An aspartate on a helix of the TonB family protein from Alcaligenaceae sits where a nanobody's binding loops converge, close to an exposed strand. That protein, possibly a single domain of it, is our target. All structures and outcomes here come from computation, so they are plausible predictions that no experiment has checked.

The target sequence is: MFVVRCLRWVGGLIAVLGFCGAAAAMQAEAKFSFDLARMSLHEALQKYSSLTGRSVIYDSGQMRGRYSSALQGQYTLDDALDLLIAGSGMEISYATARAVSLIMAPSAQSGRFAIAPSTASRPARQRYYGRLQAKLRRMLCADPALEAGAYRLVLQFRITPTPPSVDLLHVIASGRPELEPMILAALHGQPLEAPPPGFGQPVTLLIPARSGQQEGGCAP

The starting nanobody, our binder, is: EVQLVESGGGLVQPGGSLRLSCTASGMTSPLRGMGWYRQAPGNQRELAATIFSKGTTYYADSVKGRFTISRDKNTVYLQMNSLKPEDTAVYYCHLRLRDDDGLYANYWGQGTQVTVSS

Backbone model:
């Protein structure tokens, strides 16, 4: 892949998918060929990730009984994933050129934390995400056994309303699943600042691995 | 803030047609997709059709060949032909936004009733 020239991207095939903003933009517009039958969603997502080099992050326990749509033709990364998961009961929560996270789609019969429309302004959301990320990074870095920054980490959770705290936390530590229970124990139930009014939930945070560190280490 | 205004529901005989529309306003992030979920009494809400920002479409197997989704700017349309009693449901407009940080947000309308009855 020509995006190998962005070089520092993860090493191996994933680095080939681009690292620079221009390479990421070109990769997002690039089309890939797909010939996938309807299959278990877990298997389909693994094939998608293998074909595209894009990591797809989800709770494996939520995959039971879910199936992909069949997908034939040429599609961009985003269109292919959206079509593949359409009708599966999953939806995209957070996406970058390198990785995406999935959550269960809302239902009218969802429990206590049915998804509400986000009405918070973009500046208010960005400020809160920044403070949230800084707090969670600080907590992870306080325990060296968690090796924060050495792997790709996705956190997906809800914020309780009164008092605000981490709830329904799902942890995906790419390549380090043995750390997931420890991260869960460190973060679950932790107090948070109240989100701005109308802040959308659940929350998804992606903490990239430290390969070629520009940011995201355990620095203050 | 974000508002979704739906119209076009109603009562129709089996084999009839309806056209739903939904107009979105007040968006602060780029549109990623618009579509229609439906919920029959006693069932979970299901995705019926969606059109993504670049024009790619999805249809549930139960509606393929009978329903056509289209979009003009911030308005999505669902042309429903050859309607069956099984299509009786509340139809919810669905809007997906994606901001520059990669965060998705989802919005639903209040719903419009479609009843297919002999």
């Amino acid at each position: 892949m020509f995006v190998v020239r962005c070089l520092r991207w993860v090493g191996g095939l994933i680095a080939v998918l681009g690292f620079c903003g221009a390479a990421a933009a070109m990769q997002a517009e690039a089309k890939f060929s797909f010939d996938l039958a309807r299959m278990s969603l877990h298997e389909a997502l693994q094939k998608y990730s293998s074909l595209t080099g894009r990591s797809v992050i989800y709770d494996s326990g939520q995959m039971r009984g879910r199936y992909s749509s069949a997908l034939q033709g040429q599609y961009t990364l985003d269109d292919a994933l959206d079509l593949l998961i359409a009708g599966s009961g999953m939806e995209i929560s957070y996406a970058t050129a390198r990785a995406v996270s999935l959550i269960m789609a809302p239902s009218a019969q969802s429990g206590r934390f049915a998804i509400a429309p986000s009405t918070a302004s973009r500046p208010a959301r960005q400020r809160y995400y920044g403070r949230l990320q800084a707090k969670l990074r600080r907590m992870l870095c306080a325990d060296p056994a968690l090796e924060a920054g050495a792997y790709r980490l996705v956190l997906q959770f809800r914020i309780t309303p009164t008092p605000p705290s981490v709830d329904l936390l799902h942890v995906i530590a790419s390549g380090r699943p043995e750390l997931e229970p420890m991260i869960l124990a460190a973060l679950h139930g932790q107090p948070l600042e109240a989100p701005p009014p109308g802040f959308g939930q659940p929350v998804t945070l992606l903490i990239p691995a430290r390969s070629g560190q520009q940011e995201g280490g355990c620095a203050p | 803030e974000v508002q979704l205004v739906e119209s076009g529901g109603g009562l129709v005989q089996p084999g009839g047609s309806l056209r739903l529309s939904c107009t979105a306003s007040g968006m602060t992030s780029p549109l990623r997709g618009m579509g229609w979920y439906r919920q029959a009494p006693g069932n979970q809400r299901e995705l019926a059709a969606t059109i993504f920002s670049k024009g790619t479409t999805y249809y549930a197997d139960s509606v393929k060949g009978r329903f056509t989704i289209s979009r003009d700017k911030n308005t999505v349309y669902l042309q429903m032909n050859s309607l069956k009693p099984e299509d009786t449901a509340v139809y919810y407009c669905h809007l997906r936004l994606r901001d520059d940080d990669g965060l998705y947000a989802n919005y639903w309308g209040q719903g419009t009733q479609v009843t297919v009855s002999s």

Residues are numbered sequentially along each chain, not by an antibody scheme. The aspartate is target Asp82, which forms salt bridges with binder Arg32 and Arg96. Binder CDR2 rests against the neighbouring Leu83, while CDR3 runs along the target strand from Glu91 to Ala95.

What does p.Asp101Leu do in CDR3? The prediction is essentially unchanged, so the starting nanobody remains the best design so far. The aspartate's backbone hydrogen-bonds to target Tyr94, whereas leucine packs against target Tyr129 in a shifted pose. One contact may simply offset the other.

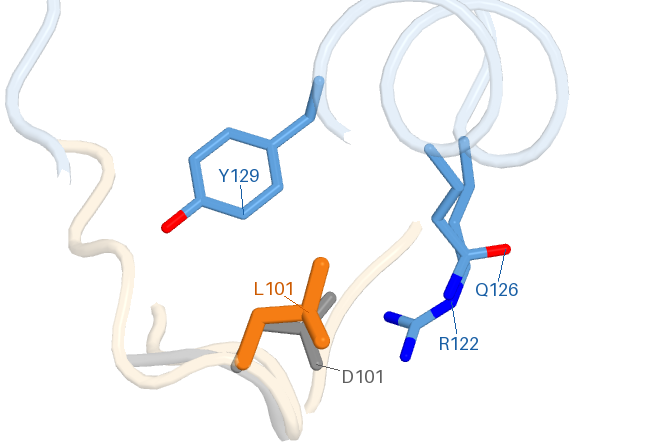
The p.Asp101Leu substitution near target Arg122, Gln126 and Tyr129, with the old side chain gray, the new one orange and target residues blue. Here and below, any dashes link polar atoms that lie close in one sampled model; the description keeps to bonds found in a majority of the models.

How does p.Lys54Gln fare in CDR2? It makes no appreciable predicted difference and is set aside. Lysine only grazes target Glu29, and glutamine only brushes target Thr76 and Asp79, so neither seems to contribute much.

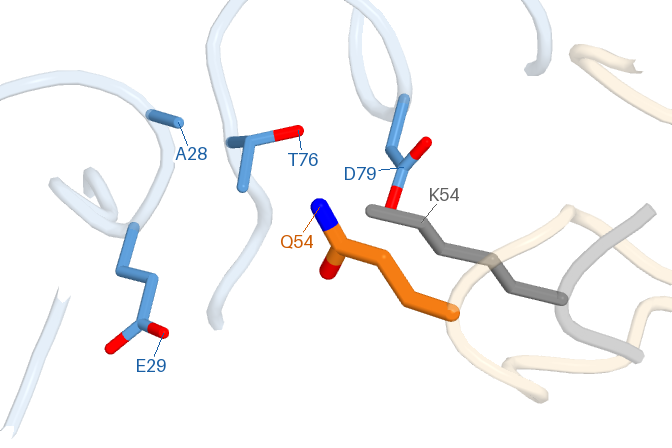
The p.Lys54Gln substitution with target Glu29, Thr76 and Asp79.

What about a small polar residue in CDR3, with p.Asp101Ser? The design comes out level in the prediction and is not kept. Serine preserves the hydrogen bond to target Tyr94, which comes from the binder's backbone and so does not require an aspartate.

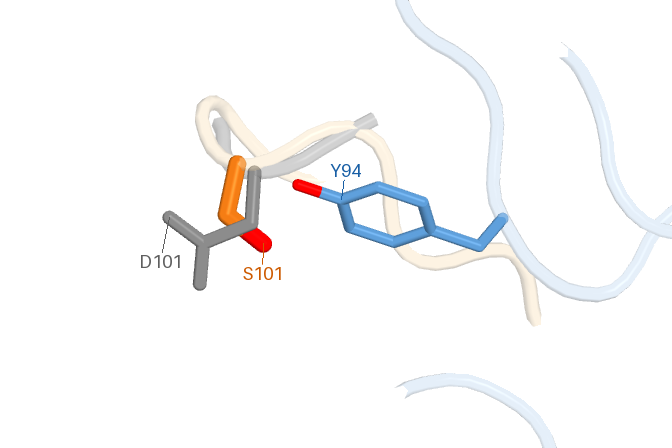
The p.Asp101Ser substitution beside target Tyr94, with the old binder laid onto the new pose.

What follows from adding a methyl group with p.Gly102Ala? A predicted loss, and the glycine stays. This CDR3 glycine makes a backbone-to-backbone hydrogen bond with target Ala95, and with alanine no reliable pose emerges. Glycine may allow a close approach or a backbone bend that alanine hinders.

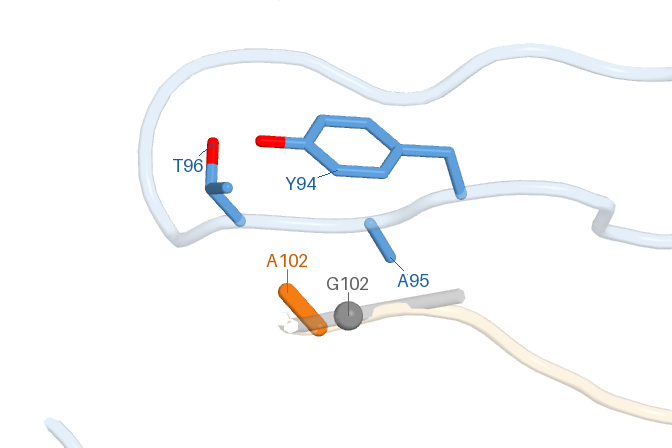
The p.Gly102Ala substitution with target Tyr94, Ala95 and Thr96.

How does the CDR2 substitution p.Phe52Arg turn out? It is rejected with a large predicted loss. Phenylalanine lies against target Asp82 and Leu83, while the arginine design cannot be placed with confidence. Despite the acids nearby, a flexible, charged chain is probably a poor replacement for a ring covering leucine.

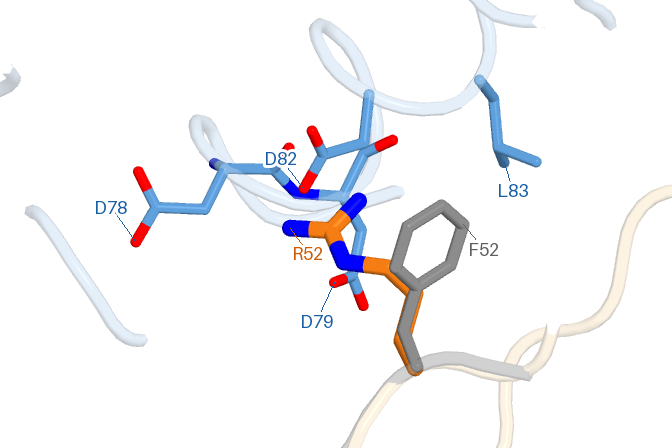
The p.Phe52Arg substitution, laid onto the earlier pose, with target Asp78, Asp79, Asp82 and Leu83.

What happens when p.Arg98Lys swaps one positive residue for another in CDR3? The prediction hardly moves, and arginine is retained. Both form a salt bridge with target Asp78 and sit near the like charge of target Arg54. Lysine lacks arginine's hydrogen bond to the backbone of target Ala95, which suggests that this bond is dispensable.

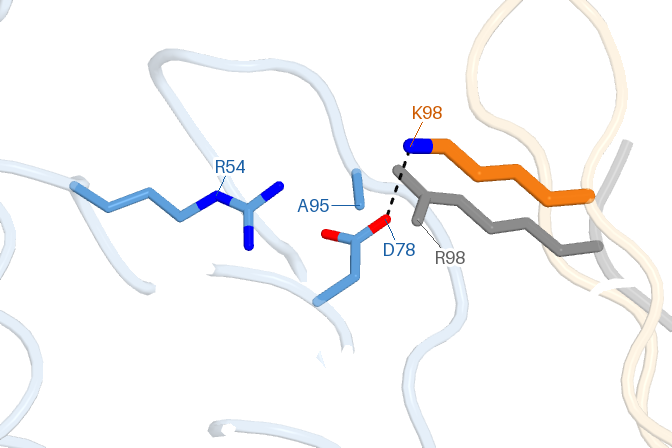
The p.Arg98Lys substitution with target Arg54, Asp78 and Ala95.

What comes of the CDR3 pair p.Ala105Ser + p.Asn106Pro? A predicted gain makes this the best design so far. Neither alanine nor serine at 105 touches the target consistently. Asn106 packs against target Glu91 and hydrogen-bonds to it, whereas proline scarcely reaches it. However, the pose shifts: binder Tyr37 and His94 now hydrogen-bond to Glu91, and binder Tyr58 packs against target Gly87. This rearrangement may explain the gain, but neither substitution can be credited alone.

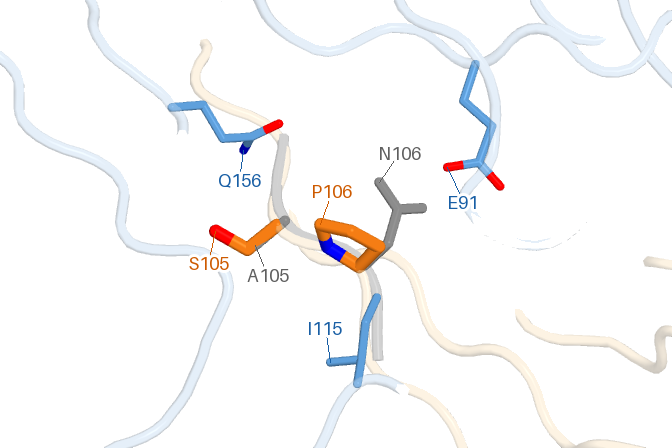
The p.Ala105Ser + p.Asn106Pro substitutions with target Glu91, Ile115 and Gln156, the old binder laid onto the new pose.

Building on that pair, what does p.Leu103Tyr bring to CDR3? Neither gain nor loss is predicted, so leucine stays. Both side chains pack against target Tyr94. The pose moves and binder Asp101 loses the contacts it had acquired with target Arg152, including a salt bridge, at no evident net cost.

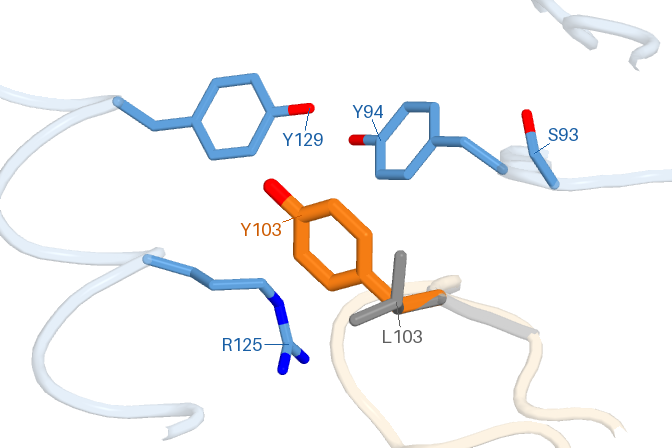
The p.Leu103Tyr substitution with target Ser93, Tyr94, Arg125 and Tyr129, the old binder laid onto the new pose.

What is the effect of removing a CDR2 hydroxyl with p.Tyr58Phe? The predicted result is a tie, and tyrosine remains. Either ring packs against target Ala86 and Gly87, so the hydroxyl appears unnecessary, although binder Asp101 loses its backbone hydrogen bond to target Arg152.

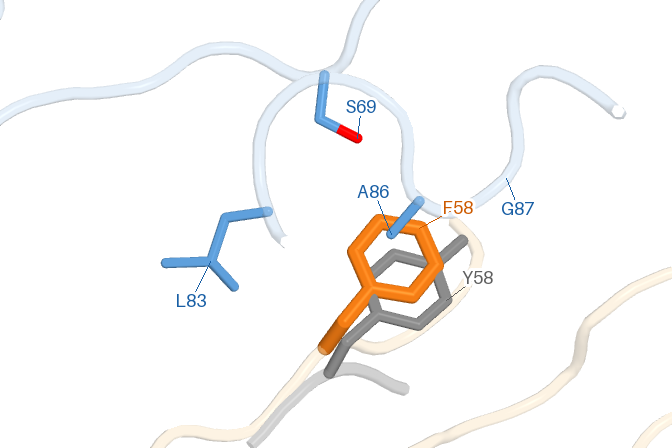
The p.Tyr58Phe substitution with target Leu83, Ala86 and Gly87.

And adding a hydroxyl elsewhere in CDR2, with p.Phe52Tyr? This gives a predicted gain and becomes the best design so far. The ring still covers target Asp82 and Leu83, but the pose adjusts and binder Thr56 gains a hydrogen bond to target Asp79. Meanwhile, binder Tyr58 leaves target Gly87, and binder Asp101 gives up its packing and backbone bond with target Arg152. The hydroxyl has no clear partner, so its benefit may be indirect.

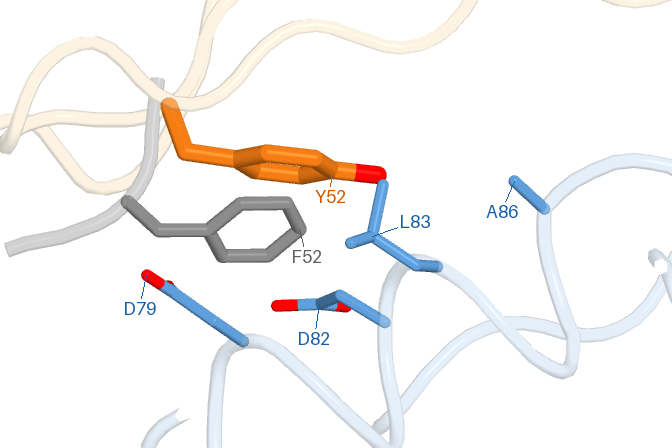
The p.Phe52Tyr substitution with target Asp79, Asp82, Leu83 and Ala86.

Where does p.Thr56Lys, also in CDR2, lead? To a predicted loss, so threonine is kept. Threonine packs against target Tyr75 and Leu83 while hydrogen-bonding to Asp79. Lysine, in a shifted pose, keeps only the Tyr75 contact. It may be too long to engage an acid that threonine reaches at short range.

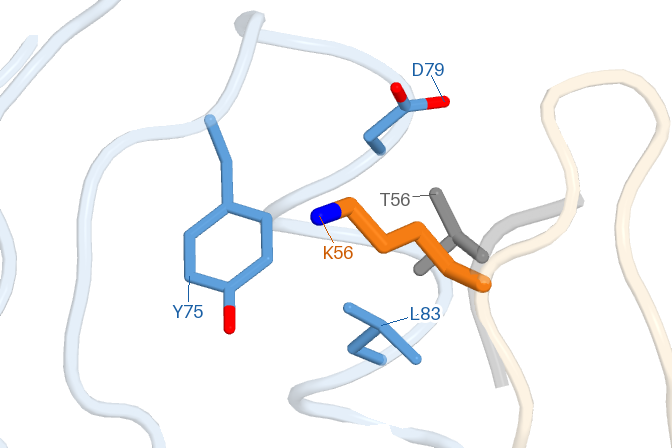
The p.Thr56Lys substitution with target Tyr75, Asp79 and Leu83.

How does CDR2 respond to p.Lys54Ser? A gain is predicted, and this is now the best design so far. Where lysine merely skims target Glu29, serine hydrogen-bonds to target Asp79 as the pose shifts. Since glutamine made no difference earlier, the benefit probably comes from a short, well-placed donor more than from removing the charge.

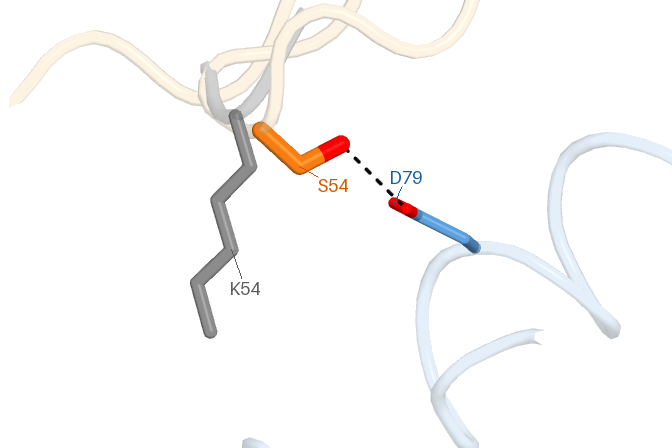
The p.Lys54Ser substitution beside target Asp79, with the old binder laid onto the new pose.

What does p.Tyr104Pro mean for CDR3? The predicted loss is large, and tyrosine stays. It packs against target Ile92 and Ser93, and its backbone hydrogen-bonds to that of Ser93. The proline design has no dependable pose. Proline lacks both the aromatic ring and a backbone NH, and either absence could disrupt pairing with the strand.

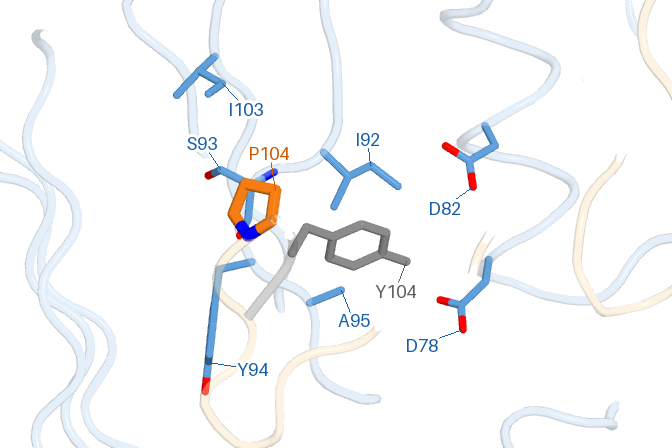
The p.Tyr104Pro substitution, laid onto the earlier pose, with target Ile92, Ser93, Tyr94 and Ala95.

What happens with a branched side chain in CDR2, as in p.Tyr52Ile? The design shows a predicted loss and is dropped. Isoleucine packs against target Asp79 and Asp82, missing the Leu83 that tyrosine covers. Binder Leu47 gains contact with target Gly87, but binder Thr56 loses its bond to Asp79, binder Tyr58 leaves Leu83, and binder Trp108 leaves target Pro106. A ring at 52 seems to help its neighbours settle.

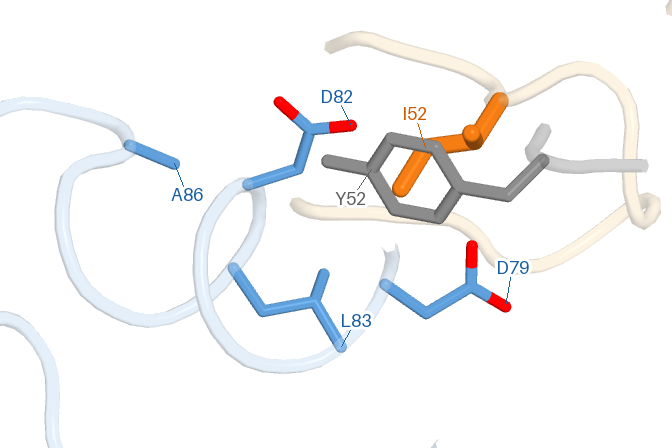
The p.Tyr52Ile substitution with target Asp79, Asp82, Leu83 and Ala86.

And how does p.Tyr58Leu fare in the same loop? A large predicted loss rules it out. Leucine touches target Leu83 and Ala86 just as tyrosine does, so its own contacts do not explain the result. Elsewhere, binder Tyr37, Leu47 and Tyr52 lose their contacts with target Glu91, Ala86 and Leu83, respectively. Given that phenylalanine was tolerated, a flat ring may support the surrounding interface.

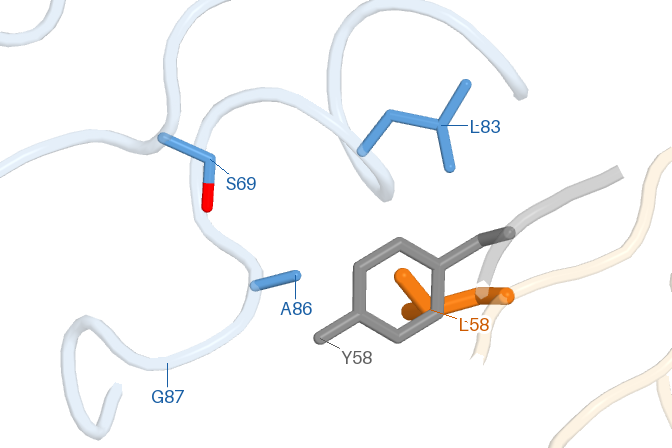
The p.Tyr58Leu substitution with target Leu83, Ala86 and Gly87.

What results from changing CDR2 and CDR3 together, with p.Tyr58Glu + p.Asp101Pro? The pair brings a large predicted loss and is discarded. Beforehand, Tyr58 packs against target Leu83 and Ala86, while Asp101 has a backbone bond to target Tyr94 and a salt bridge with target Arg152. Afterwards, no credible pose is found. Glutamate puts a charge against a nonpolar patch and proline removes a backbone NH, so either or both could be responsible.

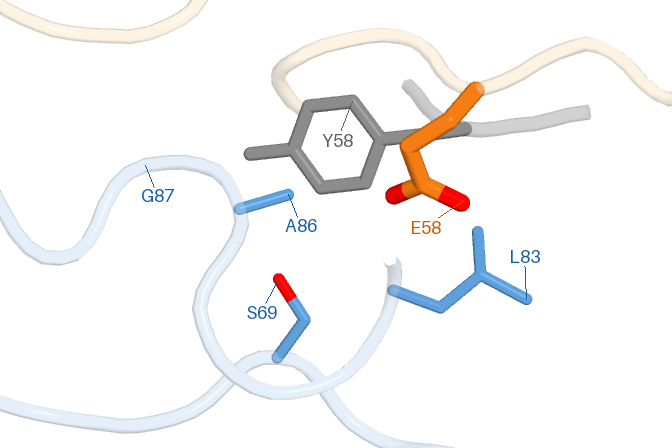
The p.Tyr58Glu substitution of the pair, with target Leu83, Ala86 and Gly87.

The best design overall carries p.Phe52Tyr + p.Lys54Ser + p.Ala105Ser + p.Asn106Pro. It shows a large predicted gain over the start, with a confidently modelled interface.

Its sequence is: EVQLVESGGGLVQPGGSLRLSCTASGMTSPLRGMGWYRQAPGNQRELAATIYSSGTTYYADSVKGRFTISRDKNTVYLQMNSLKPEDTAVYYCHLRLRDDDGLYSPYWGQGTQVTVSS

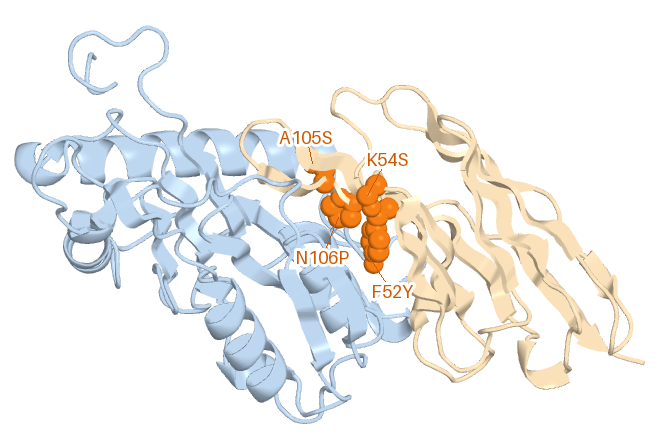
The whole final complex, with the target pale blue, the binder pale orange and the side chains that differ from the start as orange spheres.

What does this target want from a binder? The predictions favor aromatic rings at binder positions 52 and 58, over the patch formed by target Asp82, Leu83 and Ala86, with tyrosine preferred at 52. They favor short hydroxyl side chains at 54 and 56, both bonding to target Asp79. Binder Arg32, Arg96 and Arg98 meet the acidic cluster of target Asp78, Asp79 and Asp82, though only 98 was varied, and lysine serves there too.

Along the target strand, the predictions favor keeping binder Gly102 and Tyr104 with their backbone hydrogen bonds. They also favor Ser105 and Pro106 as a pair, with binder Tyr37 and His94 engaging target Glu91. Positions 101 and 103 allow some variation. They argue against arginine or isoleucine at 52, lysine at 56, leucine at 58, alanine at 102, proline at 104, and glutamate at 58 combined with proline at 101.